Biochemist: A methionine on one of the target's helices lies beneath two helices of our minibinder. The target is RNA polymerase subunit sigma-70 from Bacteroidota, possibly just one domain of it.

The target sequence: MQQLQAAFTDMIQQHEKLVYKVCHLYAADAEDARDLFQEIVLQAWSGYARYRGDAAISTWLYRVALNTAITHKRKKGKHNALPLPDIGLLQMADEPNHADVEAYKLMHQMIAALPPLDKALVLLYLEERPHTEIGDILGISTSNVGTKLNRIKDRMRKQAQPFAQQ

The starting binder, 85 residues long: MSLEEKIKEIANIPDKKEQRKKLREIADDIFKSEDFSISKAVKFFKELLKMAINSDDDRLFDLLIIFLGYVEEKLREKEEKKKKR

Backbone model:
């Protein structure tokens, strides 16, 4: 028990950046991120003794973290966008105009407003994971990964059309 | 070199790993300075977005997704540094 607990703690410390990425992607604020982190660690611990090495430890931990985060999000309802950062940074740092403020809002919204499964897909895609691994982590087919990526691109096209006409 | 020319150069890199490396380098350079990083990120985003929509080029939408991911990563890092102070 104590040796397993120490090995688990070391594993979490080695992969904490992965867990933080998931927390910050799904949490509503910093307090929620801390709560989510604790929940992910608890869920990972409950499954750690049964982990049989059939996937890389980072793949297994991603699966636990994302499933926990998506469930956590569903319990809090469907609104899960992070607050917009202070717009004053644009006004202080440069000569911002209305178009720059609107572009900043769109930039933030394109990732933050995605459904929970689509957020996970984009996160894994950014890490250059093959579509087969993304499918294994998310519980969808390899071909469905490609289809969902295309749907995300189409959504971005629609969101951006008013800005392209300026 | 204009932003448009820089984006075209990156989009035409045939190796996807090298393409992503170049784009990460741009994001890293933007956030190197504590001043003007948000403003610079918005300017690059606007140009990339306009080019992606006007050309309907799937490669440019791939770059857009990747760039947005790097910007979100940098913004999160900035927020965490503020809390440690």
């Amino acid at each position: 028990m104590q040796q397993l607990q120490a090995a688990f703690t070391d594993m979490i410390q080695q992969h904490e950046k992965l867990v933080y990425k998931v927390c910050h992607l799904y949490a509503a604020d910093a307090e929620d991120a801390r709560d989510l982190f604790q929940e992910i660690v608890l869920q990972a611990w409950s499954g750690y003794a049964r982990y049989r090495g059939d996937a890389a430890i980072s793949t297994w931990l991603y699966r636990v973290a994302l499933n926990t985060a998506i469930t956590h999000k569903r319990k809090k309802g469907k609104h899960n966008a992070l607050p917009l950062p202070d717009i004053g940074l644009l006004q202080m740092a440069d000569e911002p105009n209305h178009a720059d403020v609107e572009a900043y809002k769109l930039m933030h919204q394109m990732i933050a407003a995605l459904p929970p499964l689509d957020k996970a897909l984009v996160l894994l895609y950014l890490e250059e994971r093959p579509h087969t691994e993304i499918g294994d982590i998310l519980g969808i087919s390899t071909s469905n990964v490609g289809t969902k990526l295309n749907r995300i691109k189409d959504r971005m096209r629609k969101q951006a059309q008013p800005f392209a006409q300026q | 070199m204009s932003l448009e020319e820089k984006i075209k150069e990156i989009a035409n890199i045939p190796d996807k790993k090298e393409q992503r490396k170049k784009l990460r380098e741009i994001a890293d350079d933007i956030f190197k300075s504590e001043d003007f990083s948000i403003s610079k990120a918005v300017k690059f985003f606007k140009e990339l977005l306009k080019m992606a929509i006007n050309s309907d080029d799937d490669r440019l939408f791939d770059l857009l997704i990747i760039f947005l991911g790097y910007v979100e990563e940098k913004l999160r890092e900035k927020e965490e540094k503020k809390k440690k102070r």

Structural biologist: That methionine is Met107, and binder helices 3 and 4 cover the mostly hydrophobic surface around it. Every structure and binding outcome here is computed, not measured.

Biochemist: The first trial is K16L, in binder helix 2, where Lys16 has no steady target contact. Does it damage the interface?

Structural biologist: No, predicted binding holds. Leucine makes no lasting contact either, and the starting binder remains the working design.

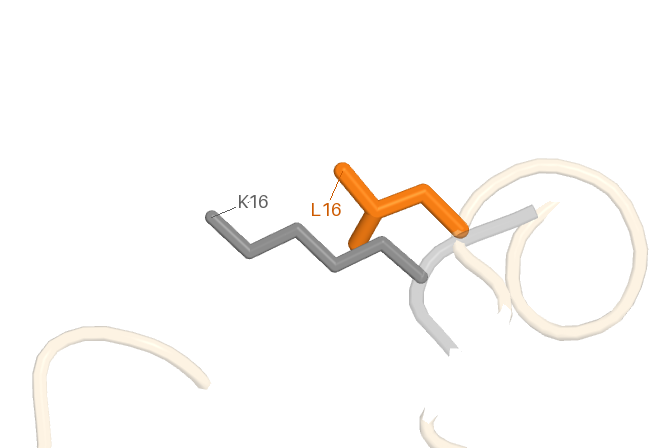
K16L, with the old side chain gray and the new one orange; target residues, blue in these close-ups, are too distant to appear. The close-ups each come from a single predicted structure, whose polar contacts are dashed; the text goes by what most predictions agree on, which may be fewer bonds.

Biochemist: In helix 3, Phe45 rests on the target's Ala103, Leu106, Met107 and Met110, and Ile53 on its Ala160 and Ala164. Could F45K/I53N give a tighter hold?

Structural biologist: No, the predicted hold is far looser, with no reliable bound arrangement. Charged and polar groups probably suit these greasy patches poorly, though I can't apportion blame.

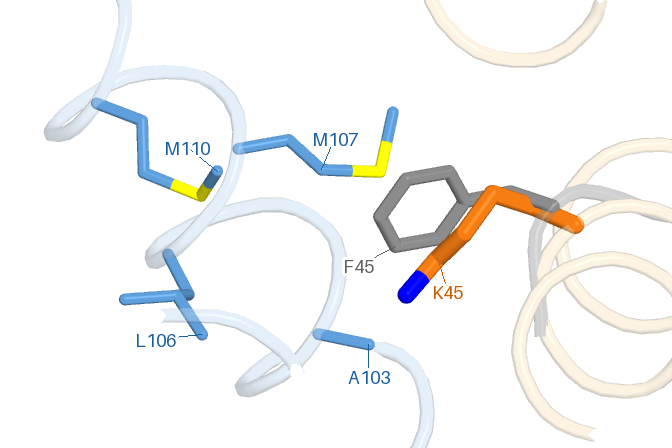
F45K beside target Ala103, Leu106, Met107 and Met110.

Biochemist: Loop residue Phe36 touches target Ala93. In helix 4, Ile65 meets target Tyr125, Lys153 and Met156, and Ile66 meets Leu126. Would F36I/I65E/I66E bind less well?

Structural biologist: Yes, far less well by prediction, and the model cannot place the binder confidently. Burying neighboring carboxylates is a plausible cost, but F36I may contribute.

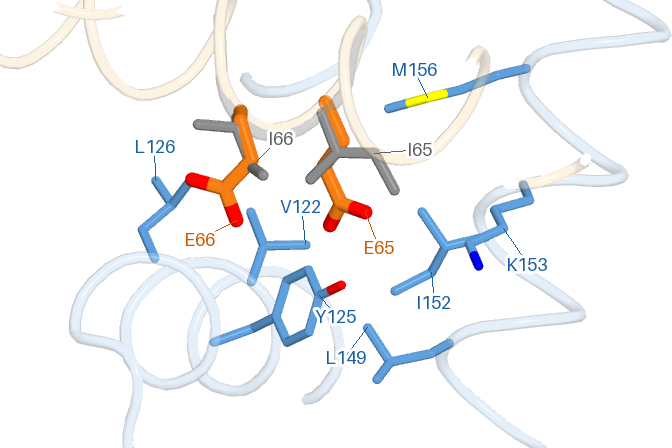
I65E/I66E laid onto the earlier pose, near target Tyr125, Leu126, Lys153 and Met156.

Biochemist: Does K50V/I66L weaken or strengthen binding? Lys50, in helix 3, has no steady partner, and Ile66 lies against target Leu126.

Structural biologist: It strengthens predicted binding, and becomes the working design. Val50 grazes target Phe163, while Leu66 reaches both Tyr125 and Leu126. Either could help by extending the nonpolar contact.

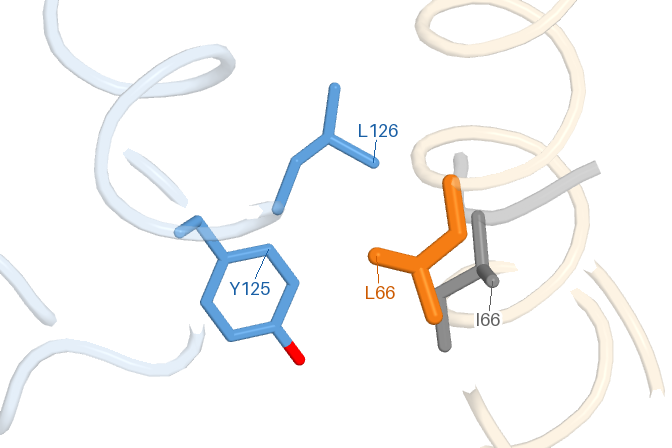
I66L with target Tyr125 and Leu126.

Biochemist: Arg20, in helix 2, hydrogen-bonds to the backbone of target Tyr125 and touches Glu128. Leu49 meets target Ala160 and Phe163, and Phe61 lies along Lys153 and Arg157. Is R20Q/L49Q/F61H damaging?

Structural biologist: Yes, predicted binding suffers badly, and no trustworthy complex emerges. Making positions 49 and 61 more polar may spoil their packing, but the loss of arginine is mixed in.

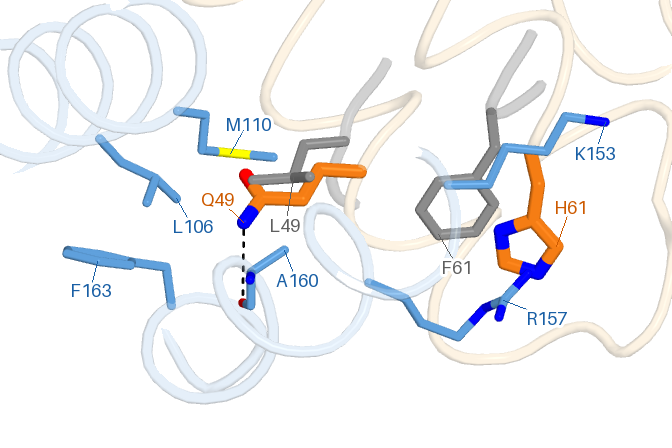
L49Q/F61H among target residues including Lys153, Arg157, Ala160 and Phe163.

Biochemist: Could F61Y/Y70S/E72D tighten the hold? All are in helix 4: Phe61 touches target Lys153 and Arg157, Tyr70 touches Leu126, and Glu72 touches Leu25, Leu82 and Ile111.

Structural biologist: Yes, the modelled hold is tighter, so all three enter the working design. Tyr61 adds target Met156, Ser70 only brushes Leu126, and Asp72 keeps Ile111 while forming a salt bridge with Lys119. Binder Arg24 also pairs with target Glu128. The new charge pairs may help, but no mutation is isolated.

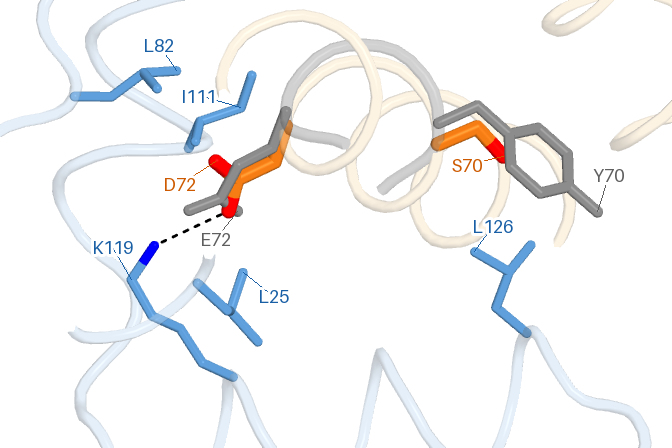
E72D/Y70S near target Leu25, Leu82, Ile111, Lys119 and Leu126.

Biochemist: Ile53 sits on target Ala160 and Ala164, while Glu79, in helix 4, skims Pro83. Would I53L/E79I bind less well than the working design?

Structural biologist: Yes, much less well in the prediction. Leu53 meets target Arg157 and Ala160, and Ile79 finds Ile87. Binder Arg20 loses its grip on target Tyr125 and Glu128, which might contribute.

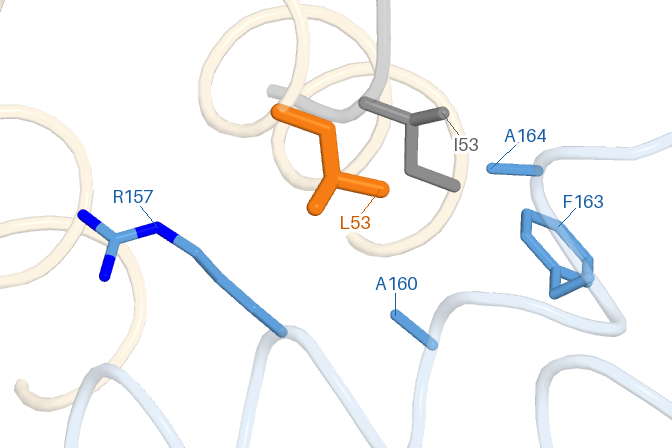
I53L with target Arg157, Ala160, Phe163 and Ala164.

Biochemist: Lys46, in helix 3, forms a salt bridge with target Asp100. Tyr61 lies on target Lys153, Met156 and Arg157, and Leu68, in helix 4, on Met107, Met110, Ile111 and Met156. Does K46R/Y61F/L68Y weaken or strengthen binding?

Structural biologist: Neither; computed binding is steady, and the working design stays. Arg46 keeps the bridge and Phe61 the same partners. Tyr68 contacts target Tyr104, Met107 and Ile111 and hydrogen-bonds to His108. The binder shifts, gaining hydrogen bonds to target Asp94 but losing its Arg20 contacts, so gains and losses may cancel.

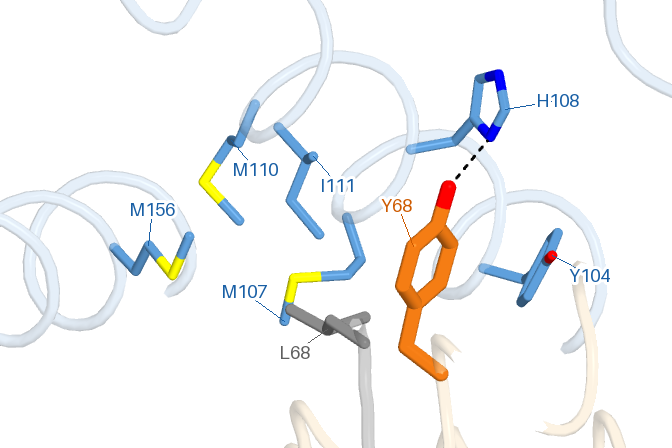
L68Y amid target Tyr104, Met107, His108, Met110, Ile111 and Met156.

Biochemist: Does I53L alone, replacing the isoleucine on target Ala160 and Ala164, harm the interface?

Structural biologist: Yes, predicted binding suffers greatly. Leucine touches the same alanines, so local contacts don't explain it. Binder Arg20 again lets go; perhaps the different branching disturbs how this version of the binder sits.

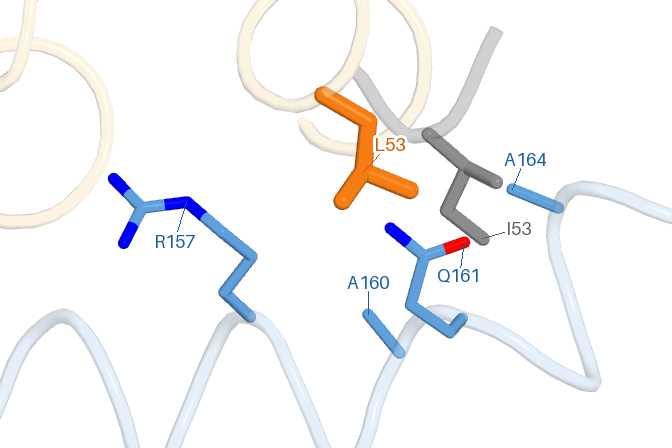
I53L, with the old binder laid onto the new pose, near target Arg157, Ala160, Gln161 and Ala164.

Biochemist: Could K16L/Y61F give a tighter hold? Lys16 has no steady partner, and Tyr61 rests on target Lys153, Met156 and Arg157.

Structural biologist: No, a looser one is predicted. Leu16 stays clear of the target and Phe61 keeps those partners, but the binder shifts and its Arg20 disengages. The mutated residues' own contacts offer no explanation.

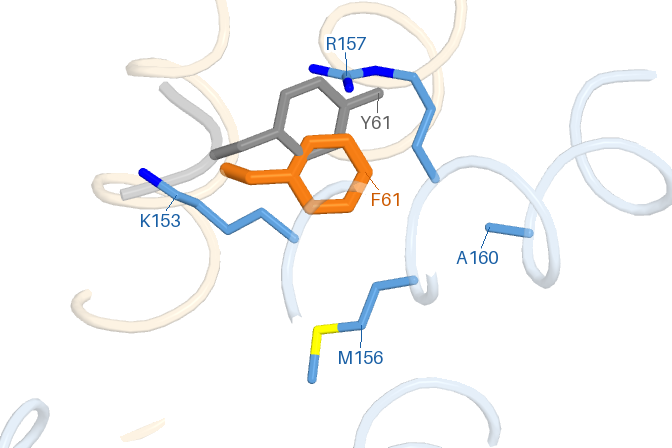
Y61F beside target Lys153, Met156, Arg157 and Ala160.

Biochemist: Would K16L by itself, at that same noncontacting position, make the current working design bind less well?

Structural biologist: Yes, it is expected to bind less well, although it was neutral in the starting binder. Leu16 still has no steady contact. Binder Glu73 loses a salt bridge to target Lys21, but any link is indirect. So we can't pin the previous loss on Y61F.

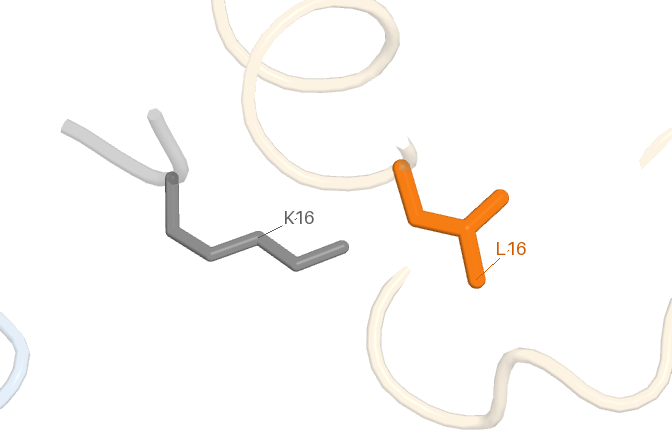
K16L, with the old binder laid onto the new pose and no target residue near enough to draw.

Biochemist: Lys43, in helix 3, lacks a steady contact, and Leu75, in helix 4, touches target Leu84. Does K43R/L75I weaken or strengthen binding?

Structural biologist: It weakens predicted binding. Arg43 only just reaches target Asp100, and Ile75 stays on Leu84. Little seems gained to offset the contacts that binder Arg20 loses here too.

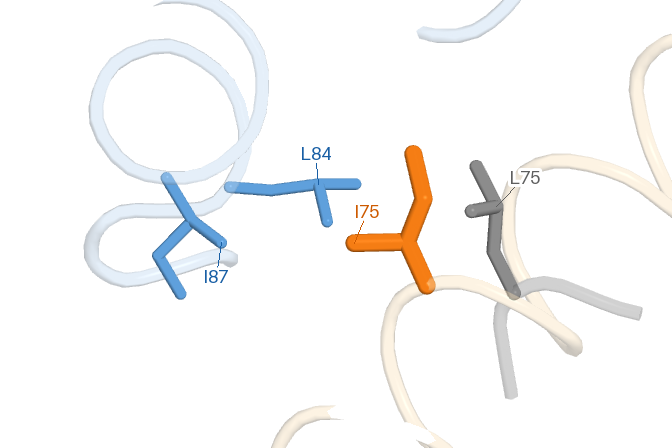
L75I, with the old binder laid onto the new pose, near target Leu84 and Ile87.

Biochemist: Is K43R/Y61F/I65L damaging? Lys43 is free, Tyr61 lies on target Lys153, Met156 and Arg157, and Ile65 nestles among Val122, Ile152, Lys153 and Met156.

Structural biologist: Yes, modelled binding suffers. The binder shifts and its Arg20 detaches. Arg43 bridges to target Asp100, but Phe61 loses Lys153, and Leu65 moves over to Met107 and Leu126. Leucine may fit the old pocket less well, though these mutations can't be separated.

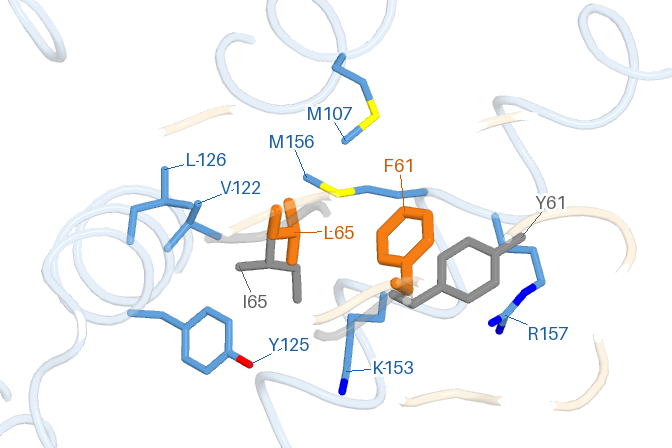
I65L/Y61F among target residues including Met107, Val122, Leu126, Lys153 and Met156.

Biochemist: Could I53L/Y61F/L68Y tighten the hold? Ile53 covers target Ala160 and Ala164; Tyr61 covers Lys153, Met156 and Arg157; and Leu68 covers Met107, Met110, Ile111 and Met156.

Structural biologist: Yes, the predicted hold is tighter, making this the working design. The binder shifts, and Leu53 adds target Arg157 and Phe163. Phe61 keeps its partners, while Tyr68 lies against target Tyr104, Met107 and Ile111 and hydrogen-bonds to His108. Since I53L alone was so costly, leucine probably needs this new setting. Binder Arg20 detaches again, so its contacts are evidently not essential.

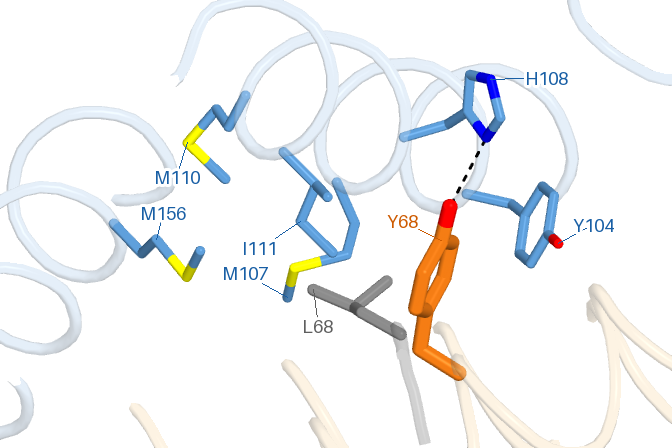
L68Y with target Tyr104, Met107, His108, Met110, Ile111 and Met156.

Biochemist: Leu64, in helix 4, touches target Met107. Would L64W bind less well?

Structural biologist: No, it is predicted to bind better, and we keep it. Trp64 spans target Met107 and Met110, and flexible methionines probably mold well around its broad ring. Binder Lys43 also gains a salt bridge to target Asp100.

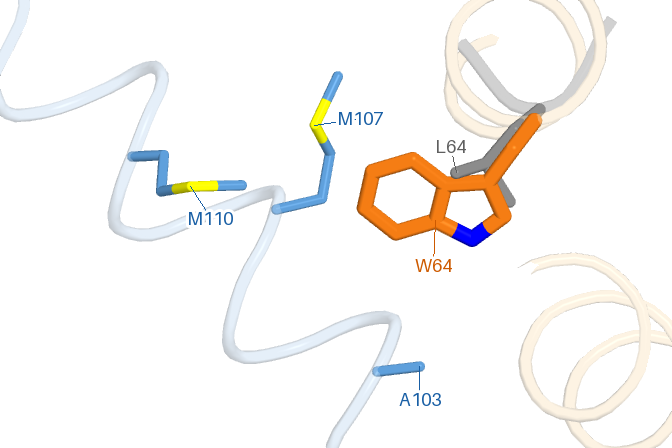
L64W beside target Ala103, Met107 and Met110.

Biochemist: Which design comes out best overall?

Structural biologist: That last one, with a confidently modelled interface and far better predicted binding than the start. It carries K50V/I53L/L64W/I66L/L68Y/Y70S/E72D, with position 61 back to phenylalanine.

Its sequence: MSLEEKIKEIANIPDKKEQRKKLREIADDIFKSEDFSISKAVKFFKELLVMALNSDDDRLFDLWILFYGSVDEKLREKEEKKKKR

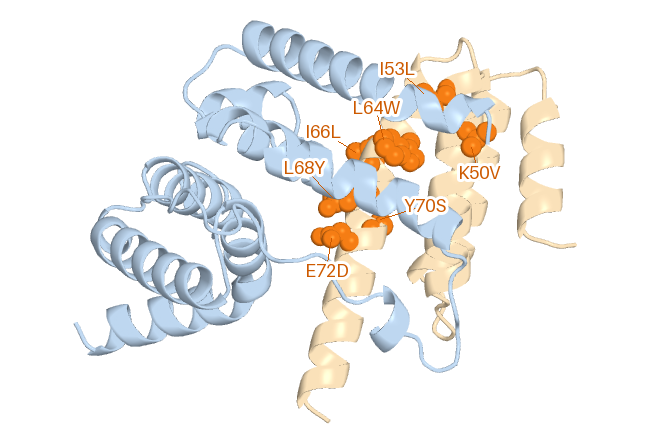
The final complex, with the target pale blue, the binder pale orange and side chains that differ from the start as orange spheres.

Biochemist: So what does this target want from a binder?

Structural biologist: The predictions favor an aromatic center around target Met107, made of binder Phe45, Trp64 and Tyr68, the last also hydrogen-bonding to target His108. Of these, only tryptophan was introduced alone. They favor nonpolar side chains at binder positions 49 and 53 against target Ala160 and Phe163, an aromatic ring at 61 along Met156 and Arg157, and Ile65 and Leu66 against Tyr125.

Around that center, the final model pairs opposite charges: binder Lys43 with target Asp100, Asp58 with Arg157, Asp62 with Lys153, and Glu73 and Glu77 with Lys17. Binder residues 37 to 39 hydrogen-bond to target Asp94.

The predictions argue against charged or polar replacements at binder positions 45, 49, 53, 65 and 66, although those were only tried in groups. They also warn against assuming a mild mutation is harmless: leucine at 53 is favored only alongside Phe61 and Tyr68, in the shifted pose.